# Fitting a nanobody to a bacteriocin immunity protein

A leucine sits in the middle of this site, on a greasy helical stretch flanked by charged side chains. It belongs to our target, a bacteriocin immunity protein from Faecalicoccus, and the binder is a nanobody. Every structure and outcome here is a model's best guess, and nothing has been measured.

Target sequence: MSNCIDIFFKDYESFLESLEAADRNEDIEEIRIHFLSLYKKMDPLQQILVLQMSLNKLHKKCFLYFPFPSDGSMTKDLYQTYVRELKKLKNVYLDLDS

Starting nanobody: QVQLVESGGGSVQAGGSLRLSCAASGYISSFNFMGWFRQAPGKEREGVAALFRPTGFTYYADSVKGRFTVSLDNAKNTVYLQMNSLKPEDTALYYCAAVKDLSPRPSSLDDLFYWGQGTQVTVSA

Numbering runs sequentially along each chain, without an antibody scheme. Each round edits the current lead, the best nanobody so far.

## Round 1: Phe52Leu/Thr58Ile/Leu109Pro

Q: In CDR2, Phe52 rests on target Gln52, Met53 and Asn56, while Thr58 has no steady partner. CDR3's Leu109 meets target Glu13, Tyr39 and Met42. Should these edits raise or lower affinity?

A: Raise it greatly, the model predicts, making this the current lead. The nanobody shifts: Leu52 reaches target Tyr82 and Glu85, Pro109 meets Tyr12 and Met42, and Ile58 stays free. Binder Leu51 and Arg53 gain backbone hydrogen bonds to target Gln52. CDR2 probably sits better, though no single edit can take credit.

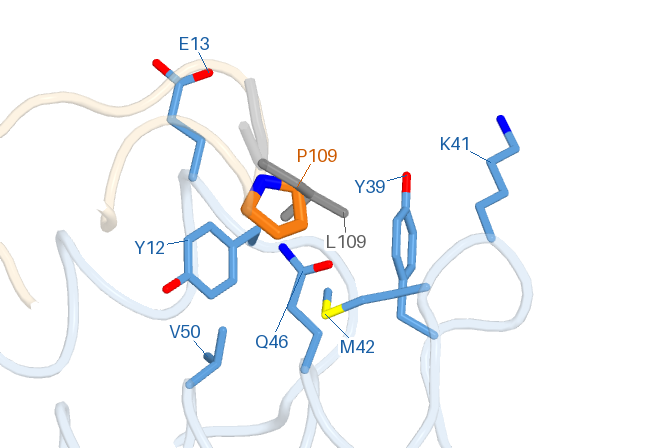
Leu109Pro near target Tyr12 and Met42, with the old side chain gray, the new one orange and target residues blue. Dashes in these pictures mark polar contacts in a single prediction; a bond that most other predictions lack is treated as absent in the text.

## Round 2: Phe57Pro/Pro104Ala/Pro106Gly

Q: Phe57 leans on target Thr81; the CDR3 prolines graze target Glu20, Glu13 and Leu16. Is this change neutral?

A: No, it is predicted to be very detrimental, with no reliable placement. Removing prolines may loosen CDR3, while adding one may distort CDR2.

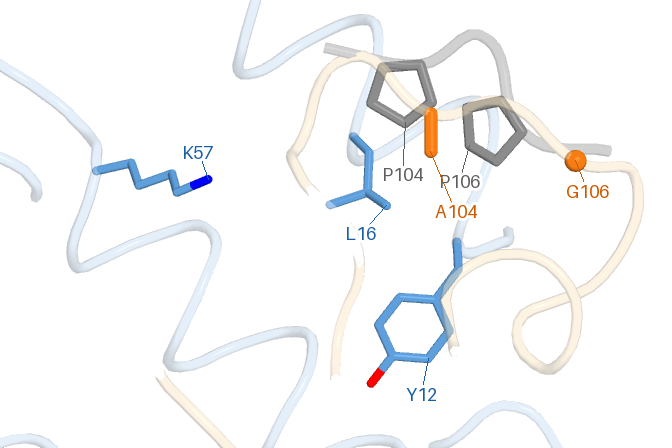
Pro106Gly and Pro104Ala with target Tyr12, Leu16 and Lys57.

## Round 3: Arg53Val/Lys100Tyr/Ser108Tyr

Q: Arg53 holds target Gln52, Lys100 brushes target Met53 and Lys57, and Ser108 skims target Tyr12. Does binding drop?

A: Yes, predicted binding plunges, and the pose is uncertain. Branched valine could disturb the backbone that bonds to Gln52, or the tyrosines could lack room.

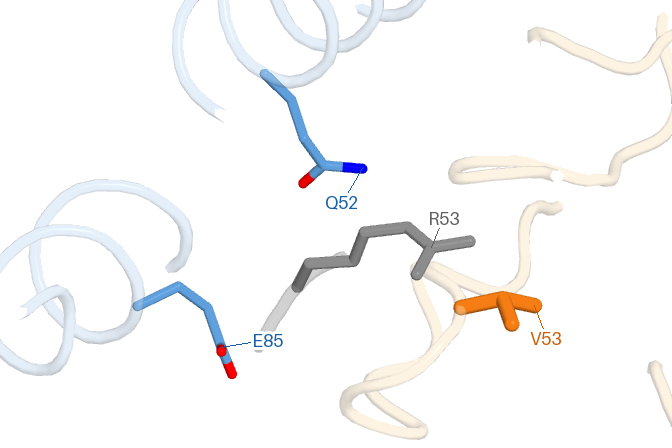
Arg53Val overlaid on the earlier pose, with target Gln52 and Glu85.

## Round 4: Arg53Tyr/Ser108Trp/Phe113Thr

Q: Arg53 and Ser108 change again, along with Phe113, which covers target Gln46, Leu49 and Val50. Enhancing, reducing or neutral?

A: Strongly reducing, by prediction, with no convincing complex. One possible cause is that small, polar threonine cannot cover that hydrophobic patch.

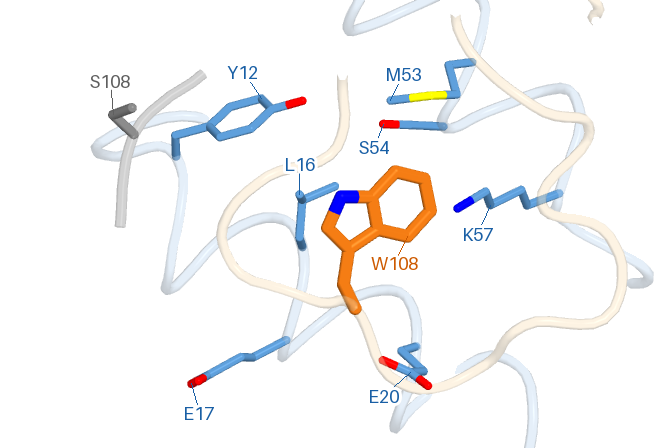
Ser108Trp overlaid on the earlier pose, with target Tyr12, Leu16 and neighbors.

## Round 5: Leu52Met/Pro106Trp

Q: Leu52 sits against target Tyr82 and Glu85; Pro106 only skims target Glu13 and Leu16. Should affinity rise or fall?

A: It is expected to fall steeply. Trp106 lies against target Tyr12, Glu13 and Leu16, and Met52 turns to Ile48, Leu49 and Gln52. Binder Leu51 loses its hydrogen bond, so the new packing may come at the cost of CDR2's fit.

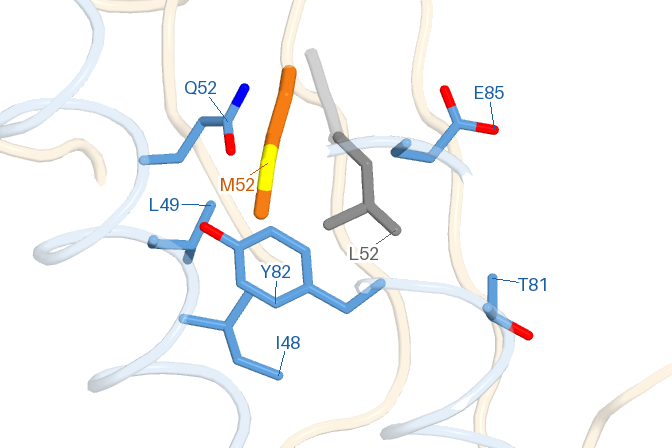
Leu52Met among target Ile48, Leu49, Gln52, Tyr82 and Glu85.

## Round 6: Pro109Leu/Leu112Asn

Q: Pro109 touches target Tyr12 and Met42, and Leu112 nestles among target Tyr12, Leu16, Val50 and Met53. Is the swap neutral?

A: No, modelled binding is far weaker and the pose moves. Leu109 adds target Gln46 and Val50, but Asn112 offers only a hydrogen bond to Tyr12, probably poor compensation for lost hydrophobic packing.

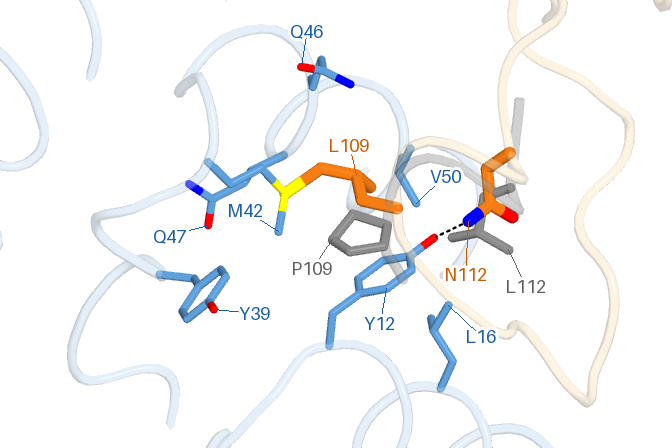
Pro109Leu and Leu112Asn near target Tyr12, Leu16, Met42 and Val50.

## Round 7: Ser108Thr/Asp110Val/Leu112Asn

Q: Ser108 grazes target Tyr12, Asp110 hydrogen-bonds to target Gln46, and Leu112 fills its greasy niche. Does binding weaken?

A: Yes, sharply in the prediction. The nanobody shifts, and none of the new residues keeps a steady contact. Valine's side chain cannot hydrogen-bond, and asparagine again seems ill suited to the niche.

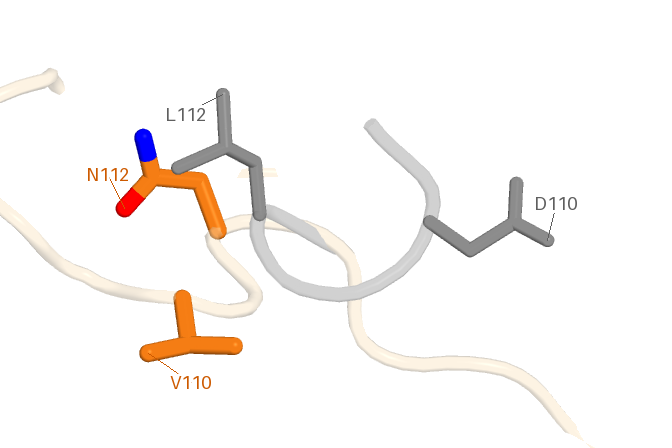
Leu112Asn and Asp110Val, with the old binder overlaid on the new pose and no target residue close enough to draw.

## Round 8: Val99Ala/Ser103Gly

Q: In CDR3, Val99 presses on target Met53, while Ser103 has no steady partner. How does this variant classify?

A: As heavily affinity-reducing in the model, which finds no dependable pose. Alanine may leave a gap, and glycine may slacken the loop.

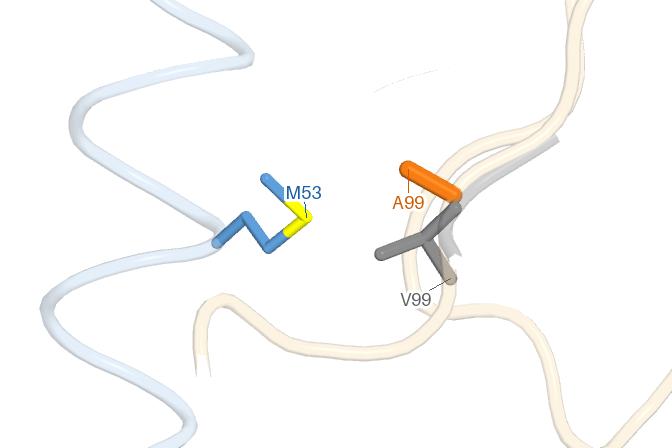
Val99Ala overlaid on the earlier pose, beside target Met53.

## Round 9: Thr55Pro/Phe113Leu

Q: Thr55 hydrogen-bonds to target Glu85 through backbone and side chain, and touches Lys88. Phe113 covers target Gln46, Leu49 and Val50. Is affinity likely to gain or lose?

A: A large loss is predicted, with the placement unresolved. Proline has neither an amide hydrogen nor a hydroxyl to offer Glu85, and leucine may cover less than the ring.

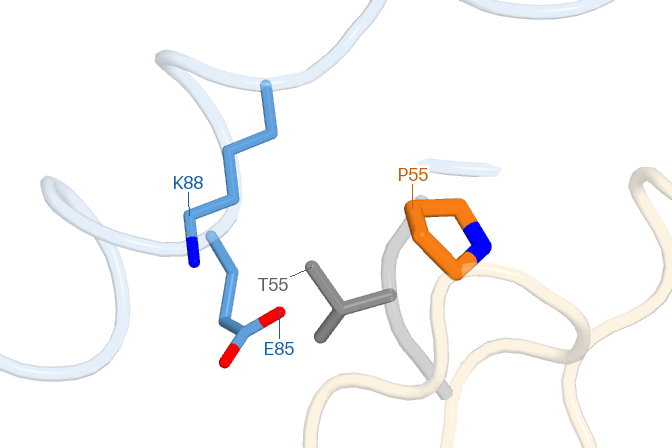
Thr55Pro with target Glu85 and Lys88.

## Round 10: Arg53Leu/Pro109Leu

Q: Arg53 lies along target Gln52 and bonds to it through the backbone; Pro109 touches target Tyr12 and Met42. Is binding indifferent to this pair?

A: No, it is predicted to suffer badly, despite a new salt bridge from binder Arg105 to target Glu20. Leu109 keeps proline's partners, but Leu53 lets go of Gln52, making it the likelier cause.

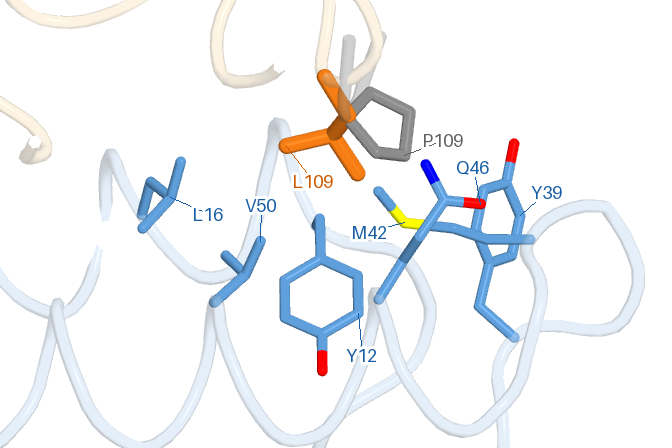
Pro109Leu near target Tyr12 and Met42.

## Round 11: Leu51Thr/Leu52Tyr/Arg53Tyr

Q: This CDR2 stretch holds target Gln52, Tyr82 and Glu85. Does rewriting it lower binding?

A: Yes, computed binding falls a long way. The pose changes and the whole stretch loses steady contact, perhaps because adjacent tyrosines are too bulky here.

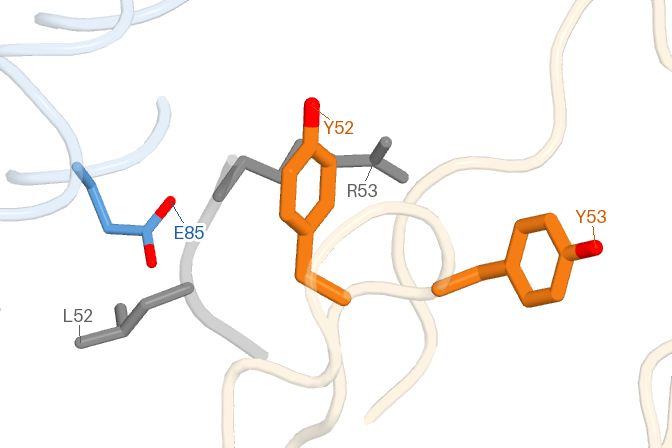
Leu52Tyr and Arg53Tyr near target Glu85, with the old binder overlaid on the new pose.

## Round 12: Pro106Trp/Pro109Ile/Leu112Trp

Q: These CDR3 residues face the target around Tyr12, Leu16, Met42 and Val50. Is enlarging them enhancing, reducing or neutral?

A: Severely reducing, the model suggests, and no trustworthy pose emerges. Tryptophan may overfill Leu112's niche, and the loop also loses two stiffening prolines.

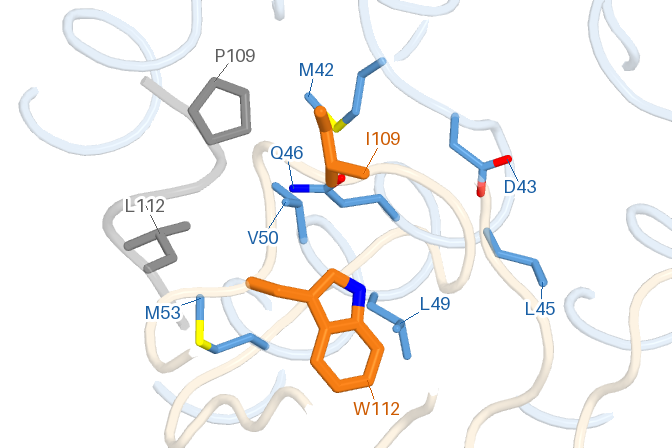
Leu112Trp and Pro109Ile overlaid on the earlier pose, near target Met42, Leu49, Val50 and Met53.

## Round 13: Met34Ala/Thr55Asp/Val99Asn

Q: CDR1's Met34 touches target Leu49, Thr55 bonds to target Glu85, and Val99 meets target Met53. Which way should affinity move?

A: Far downward, by prediction, without a settled pose. Aspartate probably repels Glu85, while the other edits remove hydrophobic surface.

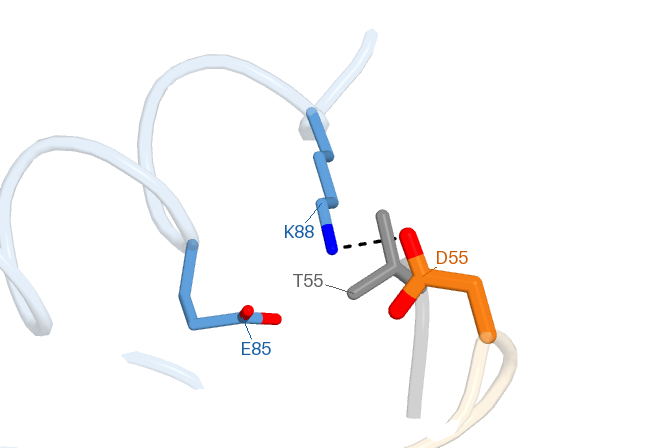
Thr55Asp with target Glu85 and Lys88.

## Round 14: Lys100Trp/Pro104Tyr

Q: Lys100 brushes target Met53 and Lys57, and Pro104 grazes target Glu20. Are aromatic replacements neutral?

A: No, they look very detrimental in the model, leaving the pose in doubt. Such light contacts don't explain the result; loop shape might.

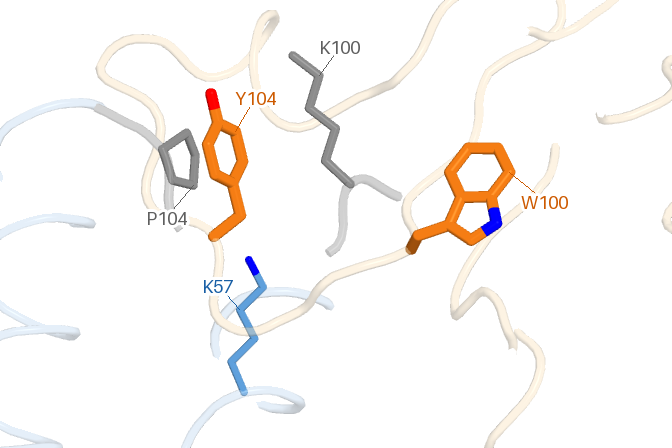
Pro104Tyr and Lys100Trp overlaid on the earlier pose, near target Lys57.

## Round 15: Leu51Phe/Ser107Ala

Q: Leu51 bonds to target Gln52 through its backbone, and Ser107 skims target Glu13. Does binding drop?

A: No, predicted binding climbs, and this becomes the current lead. Phe51 keeps the bond, and Ala107 has no steady partner. Binder Phe33 now settles on target Gln52, Met53 and Asn56, although binder Met34 leaves target Leu49. The benefit is probably indirect and could come from either edit.

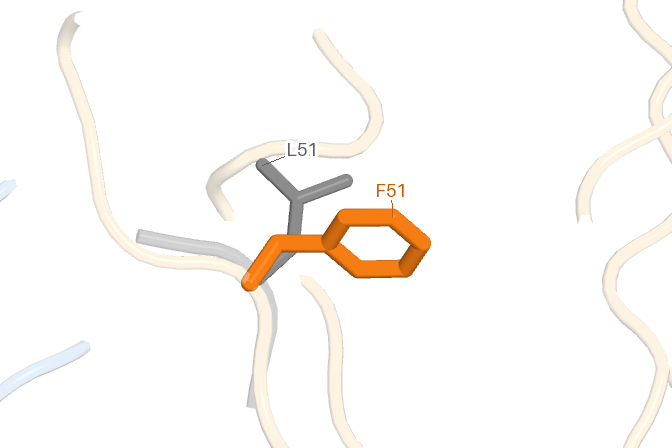
Leu51Phe, with no target residue close enough to draw.

## Round 16: Leu52Asn/Pro109Val/Phe113Glu

Q: Leu52 touches target Tyr82 and Glu85, Pro109 now meets target Tyr39 and Met42, and Phe113 covers target Gln46, Leu49 and Val50. How would you classify this variant?

A: As strongly affinity-reducing in the prediction, with no credible placement. Burying glutamate against hydrophobic side chains is probably costly, as is making position 52 polar.

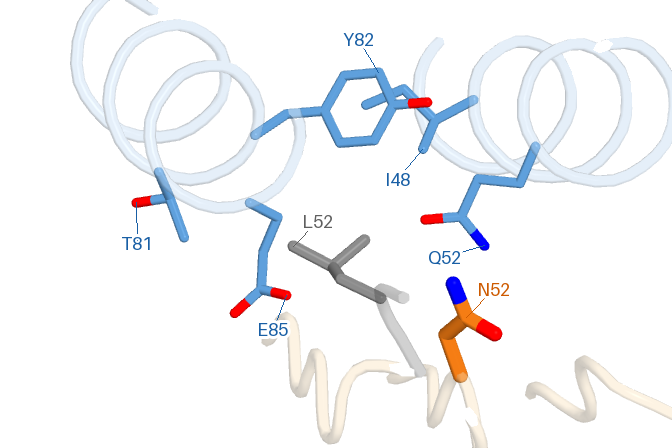
Leu52Asn overlaid on the earlier pose, near target Gln52, Tyr82 and Glu85.

## Round 17: Ala50Val/Asp101Glu

Q: Ala50 sits against target Leu45 and Leu49, and Asp101 just reaches target Lys57. Should these additions help or hurt?

A: They are expected to hurt, though less drastically than the earlier setbacks. Binder Val50 keeps both leucines, Glu101 has no steady partner, and Phe33 loses its recent contacts. The extra bulk may nudge the neighboring loops.

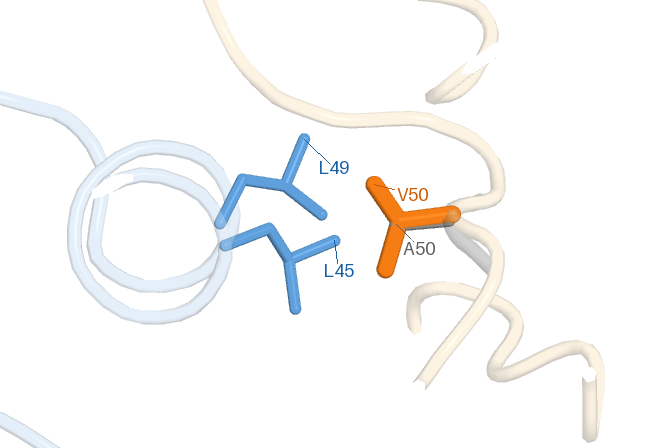
Ala50Val with target Leu45 and Leu49.

## Round 18: Asn32His/Pro54Arg/Lys100Trp

Q: Asn32 grazes target Leu49 and Gln52, Pro54 rests on target Glu85, Lys88 and Leu89, and Lys100 brushes target Met53. Is this trio neutral?

A: No, a large drop is predicted, with no well-defined complex. Arginine may upset the CDR2 turn or repel Lys88, though the other edits could contribute.

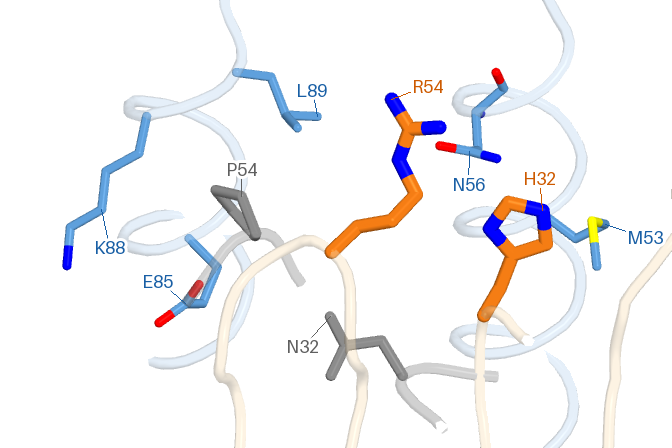
Pro54Arg and Asn32His overlaid on the earlier pose, near target Met53, Asn56, Glu85, Lys88 and Leu89.

## What this target wants

The best design comes from round 15 and carries Leu51Phe/Phe52Leu/Thr58Ile/Ser107Ala/Leu109Pro. It is predicted to bind far better than the start, with a confidently modelled interface.

Final nanobody: QVQLVESGGGSVQAGGSLRLSCAASGYISSFNFMGWFRQAPGKEREGVAAFLRPTGFIYYADSVKGRFTVSLDNAKNTVYLQMNSLKPEDTALYYCAAVKDLSPRPASPDDLFYWGQGTQVTVSA

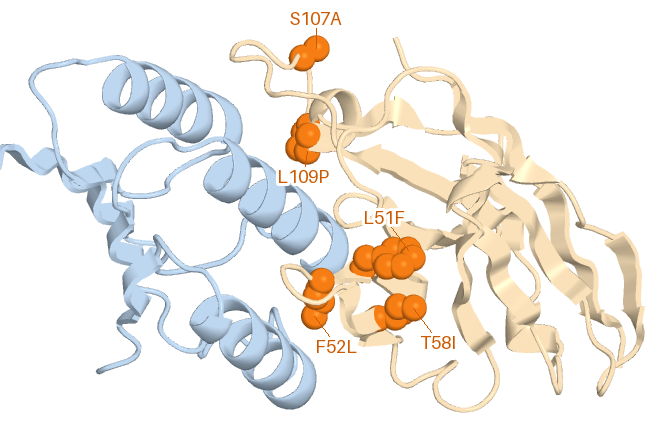
The final complex, with the target pale blue, the binder pale orange and the changed side chains as orange spheres.

The predictions favor hydrophobic cover over target Leu45, Leu49, Val50 and Met53, supplied by binder Phe33, Phe37, a small Ala50, Val99, Leu112 and Phe113. Compact Pro109 suits target Tyr39 and Met42.

In CDR2, they favor backbone hydrogen bonds from binder Phe51 and Arg53 to target Gln52, leucine against target Tyr82, and Pro54 followed by the hydrogen-bond donor Thr55 at target Glu85.

They disfavor polar or smaller residues at binder positions 99, 112 and 113, acid at 55, replacing Arg53 or the loop prolines, and large aromatics at CDR3's lightly touching positions. Since the edits always came in groups, each of these preferences is an inference.